# Fitting a nanobody to a bacterial DUF4878 domain-containing protein

This site on a bacterial DUF4878 domain-containing protein poses a mixed chemical problem. A helix presents nonpolar and very small residues among long charged and polar ones, while a neighboring strand and loops expose backbone groups. A binder has to cover the nonpolar surface without leaving buried polar groups unpartnered.

Target sequence: MKTRGLISRQVGSYGAATVLSVLTLAVFAYSKDTGPESTVRRYHQSIIDGEISDLAKVTIGTDGAQEQLRMIVTGALRQSEGVTLGRVRQDGREAYADVVYVLPGGRGMTTLRFMVRKPNLKWKIDSEGTLRLLSRMNQFE

Starting nanobody: QVQLQESGGGLVQAGGSLRLSCAVSGITVSISIMYWYRQAPGKQRELVAIIPGDGIGYYADSAKGRFTISRDNTKNTVYLQMDNLKPEDTAVYYCNALNRSVFYWGQGTQVTVSS

Here is the predicted structure of the unmutated complex.
């Protein structure tokens, strides 16, 4: 009882709704879906929970690419009041998943596209591929 | 028209410090995610630091403890304070912004750290 009370006070009313939404999505995806959608949800949940070992299980790429992508997603999560999975397009052992980060105060959304691959039996975020997608979208003269 | 203009680069001896600035127009830094990237000769561009709208910076392992990202909302400017510089920090440093799903890049500023 005391521990639950303290956690309630620390989170507050404005933080509780955001935390609850993200947690609910992650738990549902983990229990029901092993495809690219679940991989993307687990990636985000691992960052929210601060669990680096779980993060490594759902990504591939060099350590540097994994670090860079983690930093970008951490920033997007910190900027947003909510996050949801958008369009997912799968073609064989590759998939592209849009993640929509809802900006506070009705200021719109930011969408980042993730490349997800199934190199063997499990879907994993392709860190280099995702960073390349972000770079191509970011090319201005 | 959005513009990001870096300044403050130059030549510095190892162990020295530099402060980079990124003056931003056309978007508001306090509601953007602001980044510093760097690219050393022959290497891929890499992310160094991020400051999202809440103003709390995150750093790559290579920068932790030595670099500090910050911003001045009244000047719409982002900074990178670089301390205890090492020759491996030699690179072109780029300011980058994500605002409403659009990325914007600066032109870069050269930082050279001599032994």
């Amino acid at each position: 009882m005391k521990t639950r009370g303290l956690i309630s006070r620390q989170v507050g009313s404005y933080g509780a709704a955001t935390v609850l939404s993200v947690l609910t999505l992650a738990v549902f995806a983990y229990s029901k879906d092993t495809g690219p959608e679940s991989t993307v949800r687990r990636y985000h949940q691992s960052i929210i929970d601060g669990e680096i070992s779980d993060l490594a299980k759902v990504t591939i790429g060099t350590d540097g690419a994994q670090e860079q992508l983690r930093m970008i997603v951490t920033g997007a999560l910190r900027q947003s009041e909510g996050v949801t999975l958008g369009r997912v397009r799968q073609d064989g052992r590759e998939a592209y998943a849009d993640v929509v980060y809802v900006l506070p105060g009705g200021r719109g959304m930011t969408t980042l596209r993730f490349m997800v691959r199934k190199p063997n039996l499990k879907w994993k975020i392709d860190s280099e591929g995702t960073l390349r997608l972000l770079s191509r979208m970011n090319q201005f003269e | 028209q959005v513009q990001l203009q870096e300044s403050g680069g130059g030549l510095v001896q190892a162990g020295g410090s530099l402060r980079l600035s990124c003056a931003v127009s056309g978007i508001t830094v306090s509601i953007s995610i602001m980044y510093w990237y760097r690219q050393a000769p022959g290497k891929q561009r890499e992310l160094v630091a991020i400051i999202p709208g809440d103003g709390i910076g995150y750093y790559a392992d290579s920068a932790k403890g030595r670099f500090t990202i910050s911003r001045d909302n009244t000047k719409n400017t982002v900074y990178l304070q670089m301390d205890n510089l090492k020759p491996e920090d030699t690179a072109v440093y780029y300011c980058n912004a994500l605002n409403r799903s659009v990325f914007y890049w600066g032109q870069g500023t050269q930082v050279t750290v001599s032994s």

All structures here are predictions, and every verdict on binding is computed from them rather than measured. Numbering is sequential along each chain, and residues belong to the nanobody unless marked as the target's.

## Ile50Met

Ile50 in CDR2 rests against target Met71. The mutation is computed to be strongly favorable and enters the working design. Met50 keeps that contact and also reaches target Thr74 and Gly75, while several contacts shift elsewhere. Its longer, unbranched side chain probably fills the space that glycine leaves on the helix.

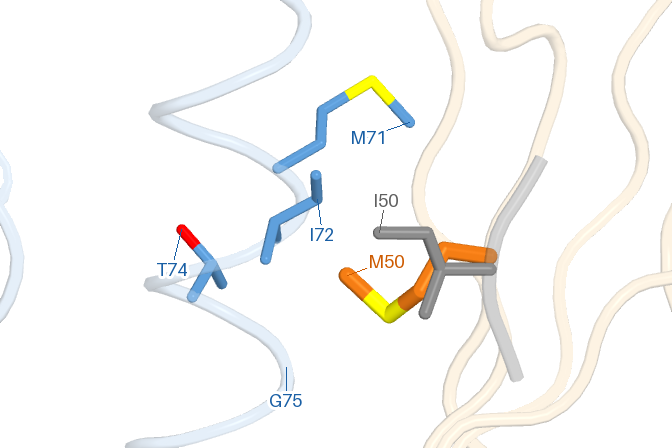
Ile50Met, with the old side chain gray, the new one orange, and target Met71, Ile72, Thr74 and Gly75 blue. Throughout, dashed lines are the polar contacts of just the one model drawn; the discussion ignores those that don't recur across predictions.

## Ile56Trp + Tyr59Asn

In CDR2, Ile56 grazes target Arg78 and Tyr59 grazes target Met71. The pair is computed to be strongly unfavorable and is dropped. Trp56 finds no stable partner, Asn59 stays marginal, and backbone hydrogen bonds to target Gln79 and Met137 disappear. The cause may be an indirect change in CDR2 shape.

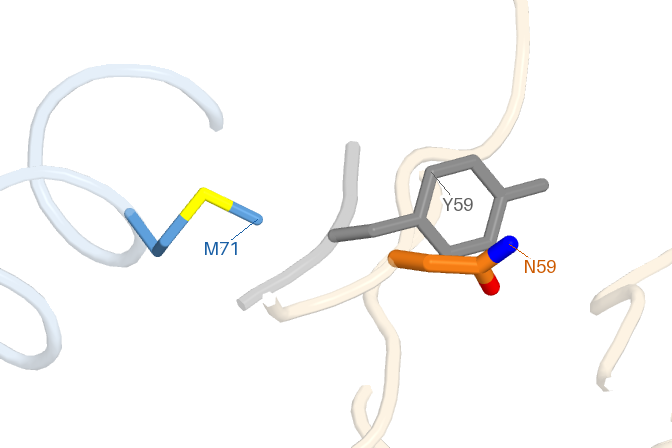
Tyr59Asn beside target Met71.

## Tyr58Asp

Tyr58 in CDR2 lies against target Thr74 and Arg78, hydrogen bonding to the latter. This step is computed to be favorable, so it is kept. Asp58 forms a salt bridge with target Arg70 and touches target Met71, while the Ile56 backbone gains a hydrogen bond to target Arg78. The charge pairing plausibly outweighs the lost aromatic contact.

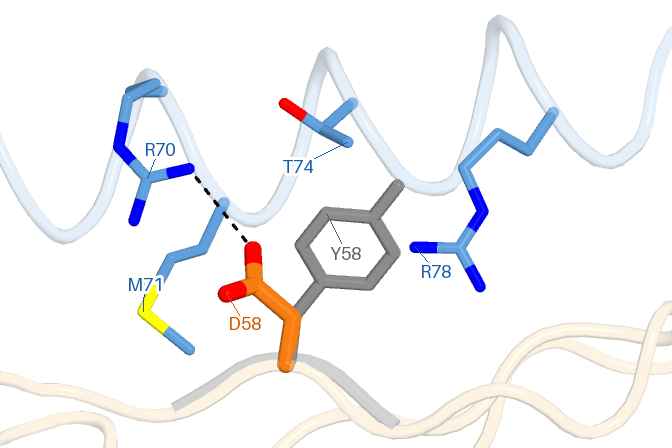
Tyr58Asp with target Arg70, Met71, Thr74 and Arg78.

## Met50Ile + Val102Phe

Met50 spans target Met71, Thr74 and Gly75, and Val102 in CDR3 contacts target Gln139. Together the mutations are computed to be strongly unfavorable, and neither is retained. No reliable binding mode emerges. Undoing Ile50Met could be enough to explain this, leaving the effect of Phe102 unknown.

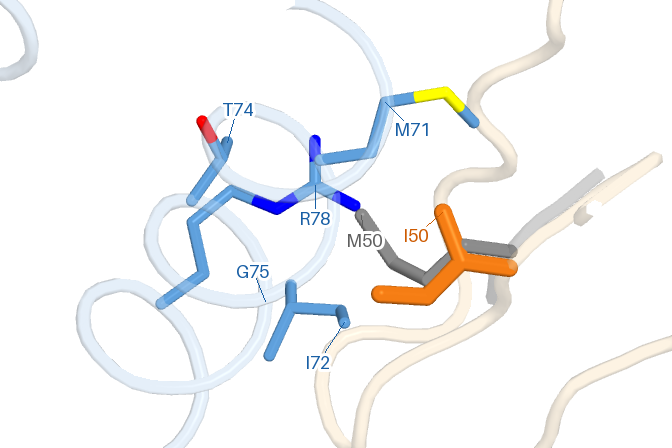
Met50Ile with target Met71, Thr74 and Gly75.

## Ile31Leu

Ile31 in CDR1 touches target Arg107, and its backbone hydrogen bonds to target Gln79. The swap is computed to be neutral, and Ile31 stays. Leucine preserves both interactions, suggesting that the branching of this side chain matters little.

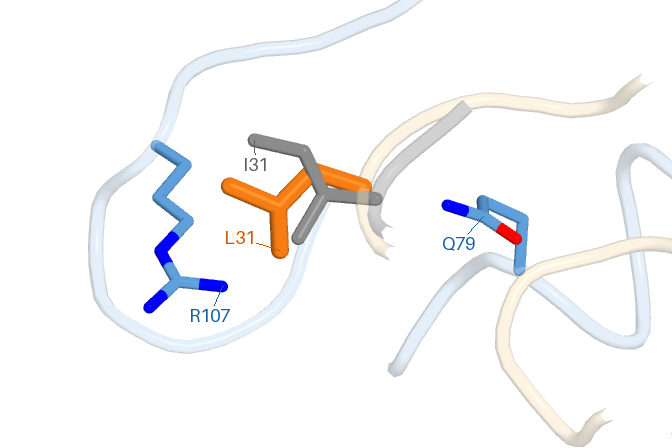
Ile31Leu near target Gln79 and Arg107.

## Ser101Trp

Ser101 in CDR3 hydrogen bonds to the backbone of target Thr111. Tryptophan here is computed to be strongly unfavorable, so serine remains. The nanobody can no longer be placed with confidence, perhaps because an indole cannot fit so close to the strand.

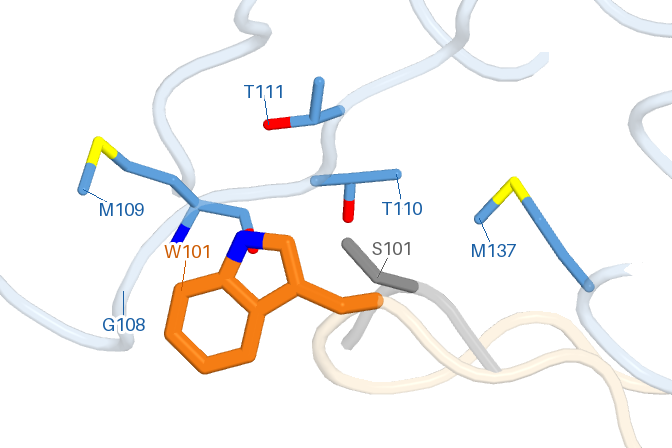
Ser101Trp with target Met109, Thr110, Thr111 and Met137.

## Phe103Thr

Phe103 in CDR3 contacts target Leu134, Met137 and Asn138, and makes backbone-to-backbone hydrogen bonds with target Met137 and Gln139. The mutation is computed to be strongly unfavorable and is discarded. Thr103 only skims this segment, and Trp105 loses a hydrogen bond to target Asn138. A large ring may be needed to seat the segment against the nanobody.

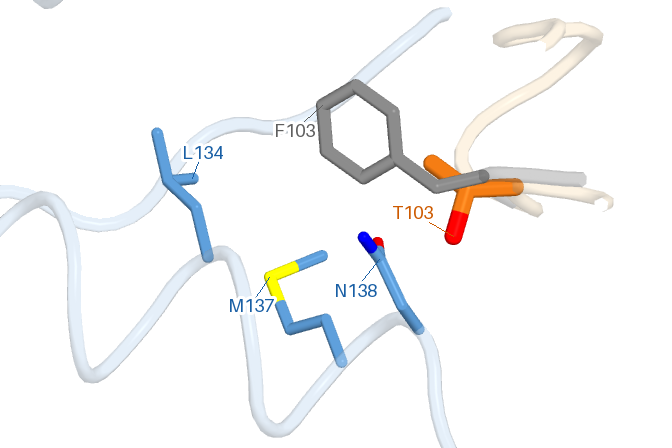
Phe103Thr with target Leu134, Met137 and Asn138.

## Met50Leu + Asp54Ser

Met50 covers the target helix around Gly75, while Asp54 in CDR2 forms a salt bridge with target Arg78. Computed to be strongly unfavorable, this step leaves the working design unchanged. The modelled complex is too uncertain to interpret. Shorter reach at 50, a lost contact at 54, or both could be responsible.

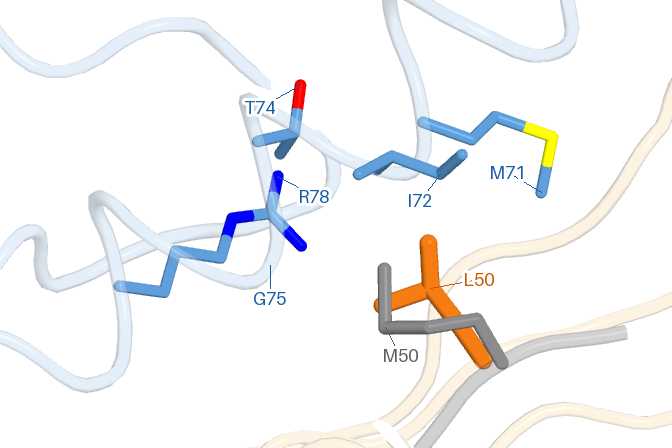
Met50Leu with target Met71, Thr74, Gly75 and Arg78.

## Met50Ile + Pro52Met

Pro52 in CDR2 sits against target Gly75 and Arg78, next to the patch that Met50 covers. The combination is computed to be strongly unfavorable and is set aside. It yields no dependable complex. Removing proline may loosen the loop, but that cannot be separated from the return to isoleucine.

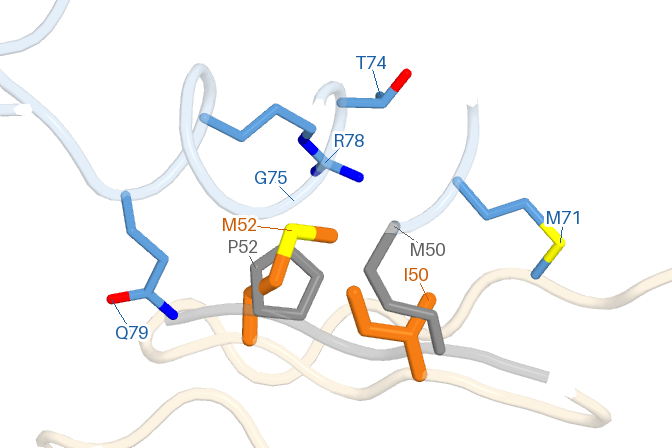
Met50Ile + Pro52Met with target Met71, Thr74, Gly75 and Arg78.

## Ile33Met

Ile33 in CDR1 meets target Gly75, Ala76 and Gln79. Methionine is computed to be strongly unfavorable and is not adopted. Met33 keeps the first two contacts but loses the third, and the Phe103 backbone bonds to target Met137 and Gln139 vanish. The compact, branched isoleucine may set the nanobody's position more precisely.

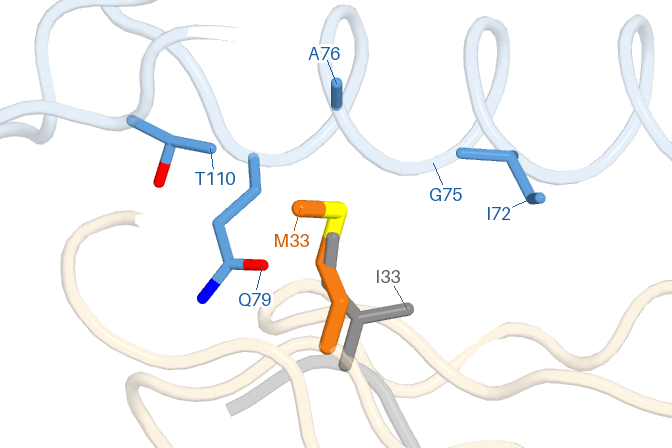
Ile33Met with target Gly75, Ala76 and Gln79.

## Asp54Tyr

Asp54 pairs its charge with target Arg78. The change is computed to be neutral, and the working design keeps aspartate. Tyr54 gives up the salt bridge but lies against target Gln79 and Pro104, hydrogen bonds to target Arg107, and bonds through its backbone to target Gln79. These gains appear to offset the loss.

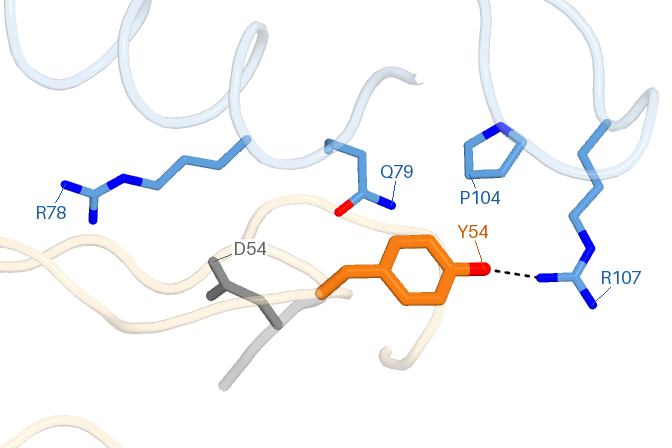
Asp54Tyr with target Arg78, Gln79, Pro104 and Arg107.

## Ile33Tyr

Ile33 faces the small target residues Gly75 and Ala76, along with target Gln79. This mutation is computed to be strongly unfavorable, so isoleucine stays. No trustworthy docking results. Taken with Ile33Met, this suggests a snug space that suits neither a longer chain nor a ring.

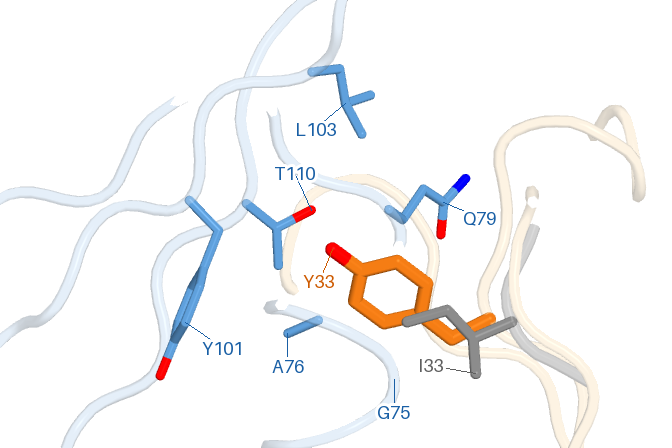
Ile33Tyr with target Gly75, Ala76, Gln79 and Tyr101.

## Arg100Lys + Tyr104Ile

In CDR3, Arg100 hydrogen bonds to the backbone of target Arg107, and Tyr104 leans on target Gln139. The pair is computed to be neutral and is not carried forward. Both new side chains make only glancing contact, which implies that the original interactions contribute little.

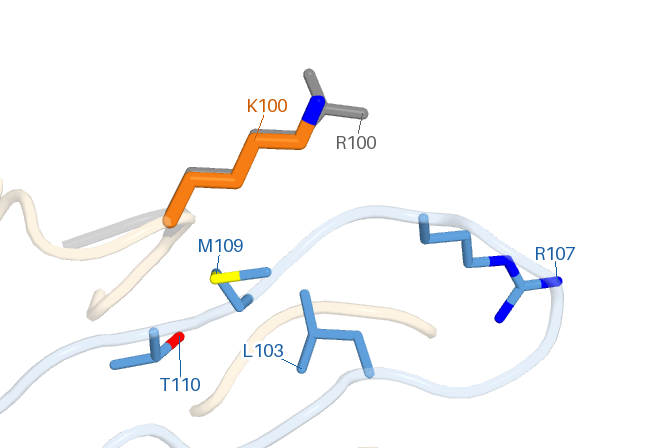
Arg100Lys near target Leu103, Arg107, Met109 and Thr110.

## Ser101Asp + Tyr104Thr

Ser101 bonds to the backbone of target Thr111, while Tyr104 contacts target Gln139. This step is computed to be unfavorable and is dropped. Asp101 keeps the bond and touches target Thr110, but Thr104 has no lasting partner. Hydrogen bonds appear elsewhere as packing contacts with target Ile72, Leu134 and Gln139 are lost. The lost packing may dominate, though neither mutation can be singled out.

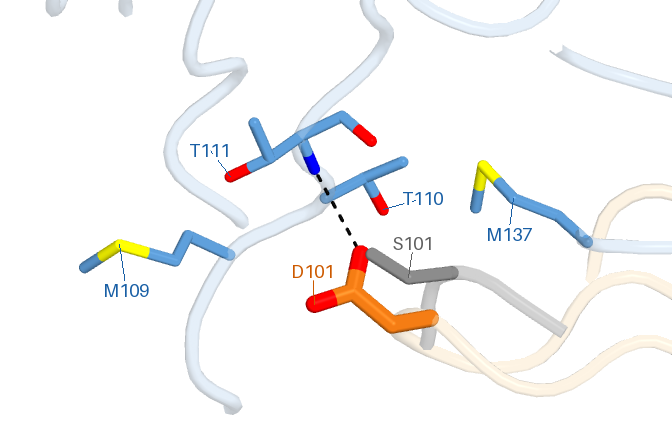
Ser101Asp with target Met109, Thr110, Thr111 and Met137.

## Arg100Val + Phe103Trp

Arg100 reaches the backbone of target Arg107, and Phe103 lies against target Leu134, Met137 and Asn138. The pair is computed to be favorable, and both mutations join the working design. Val100 contacts target Leu103 and Gly108, and its backbone hydrogen bonds to target Thr110. Trp103 retains only target Asn138, and Ser101 loses its bond to the strand, but framework Arg45 and Tyr94 now meet target Phe140. Better nonpolar burial may explain the gain, which belongs to the two mutations jointly.

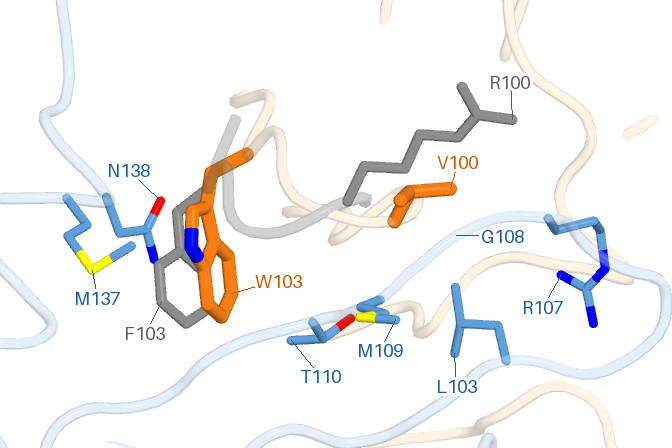
Arg100Val + Phe103Trp with target Leu103, Gly108, Thr110, Met137 and Asn138.

## Asp54Ser

Asp54 now lies along target Arg78 as well as forming the salt bridge. Serine is computed to be strongly unfavorable, so aspartate remains. Ser54 merely brushes target Arg78 and Gln79, and Ile56 loses its packing against that arginine. Unlike tyrosine, serine seems too small to replace the salt bridge with other contacts.

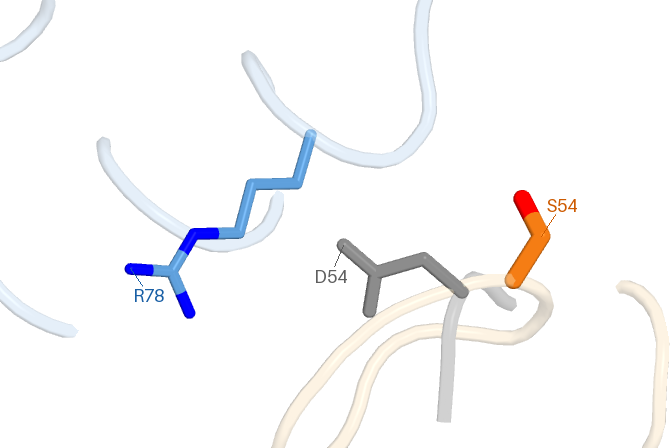
Asp54Ser beside target Arg78.

## Met50Ile + Trp103Phe

Met50 covers target Met71, Thr74 and Gly75, and Trp103 touches target Asn138. The double reversion is computed to be strongly unfavorable and is discarded. Ile50 reaches only target Met71, whereas Phe103 still meets target Asn138. Reduced helix coverage is the likelier cause, given the result of Ile50Met alone, although position 103 may contribute.

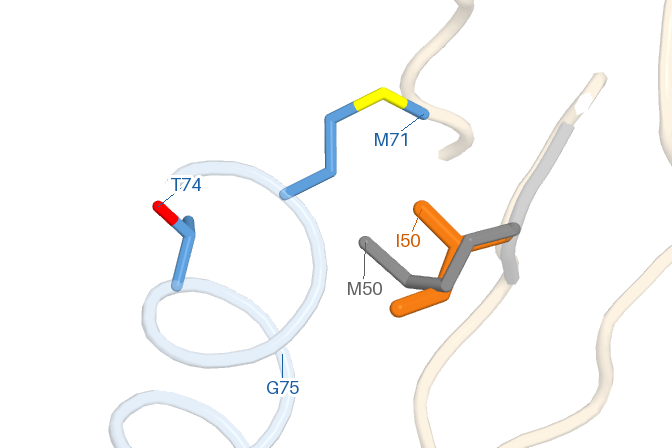
Met50Ile beside target Met71, Thr74 and Gly75.

## Leu98Thr

Leu98 in CDR3 makes only faint contact with target Thr110. The mutation is computed to be strongly unfavorable, and leucine is retained. Thr98 has no consistent target contact, but so small a direct loss does not explain the result. Asn96 also loses its hydrogen bond to target Asn138, and Val100 leaves target Leu103 and Gly108, so leucine may support the shape of CDR3.

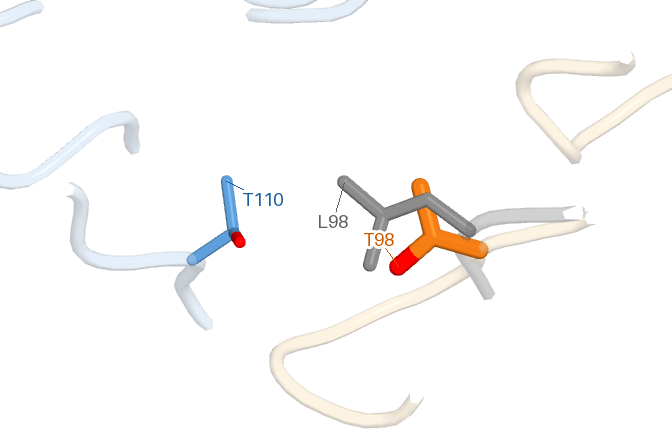
Leu98Thr near target Thr110.

## Ile50Met + Tyr58Asp + Arg100Val + Phe103Trp

The best design overall carries these four mutations. Its interface is modelled with confidence, and its predicted binding is far better than that of the starting nanobody.

Final nanobody: QVQLQESGGGLVQAGGSLRLSCAVSGITVSISIMYWYRQAPGKQRELVAMIPGDGIGDYADSAKGRFTISRDNTKNTVYLQMDNLKPEDTAVYYCNALNVSVWYWGQGTQVTVSS

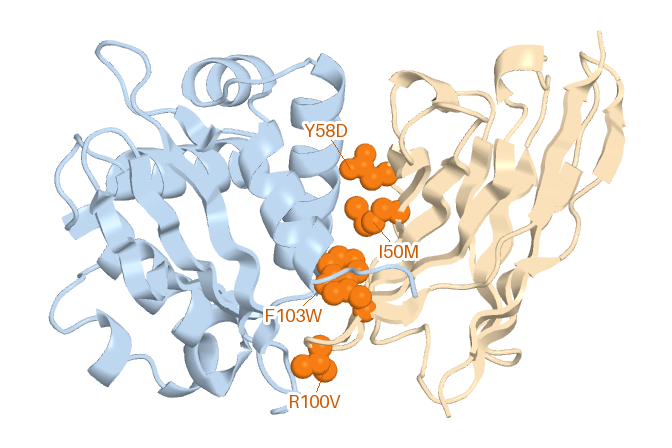
The final complex, with the target pale blue, the nanobody pale orange and the mutated side chains as orange spheres.

On the target helix, the predictions favor closely fitted nonpolar side chains: methionine at 50 to span target Met71, Thr74 and Gly75, and compact isoleucine at 33. Around that patch they favor partners for the arginines. Aspartate at 58 pairs with target Arg70, while position 54 takes either aspartate for target Arg78 or a tyrosine that finds other contacts.

In CDR3, the predictions favor leucine at 98, small serine at 101, and valine at 100 combined with tryptophan at 103. Asn96 and framework Trp105 hydrogen bond to target Asn138, and the framework also covers target Phe140. Position 31 accepts leucine as readily as isoleucine.

The models argue against returning to isoleucine at 50, placing longer or bulkier residues at 33, or adding a large ring at 101. They also disfavor small polar replacements at 54, 98 and 103, even where the original residue hardly reaches the target.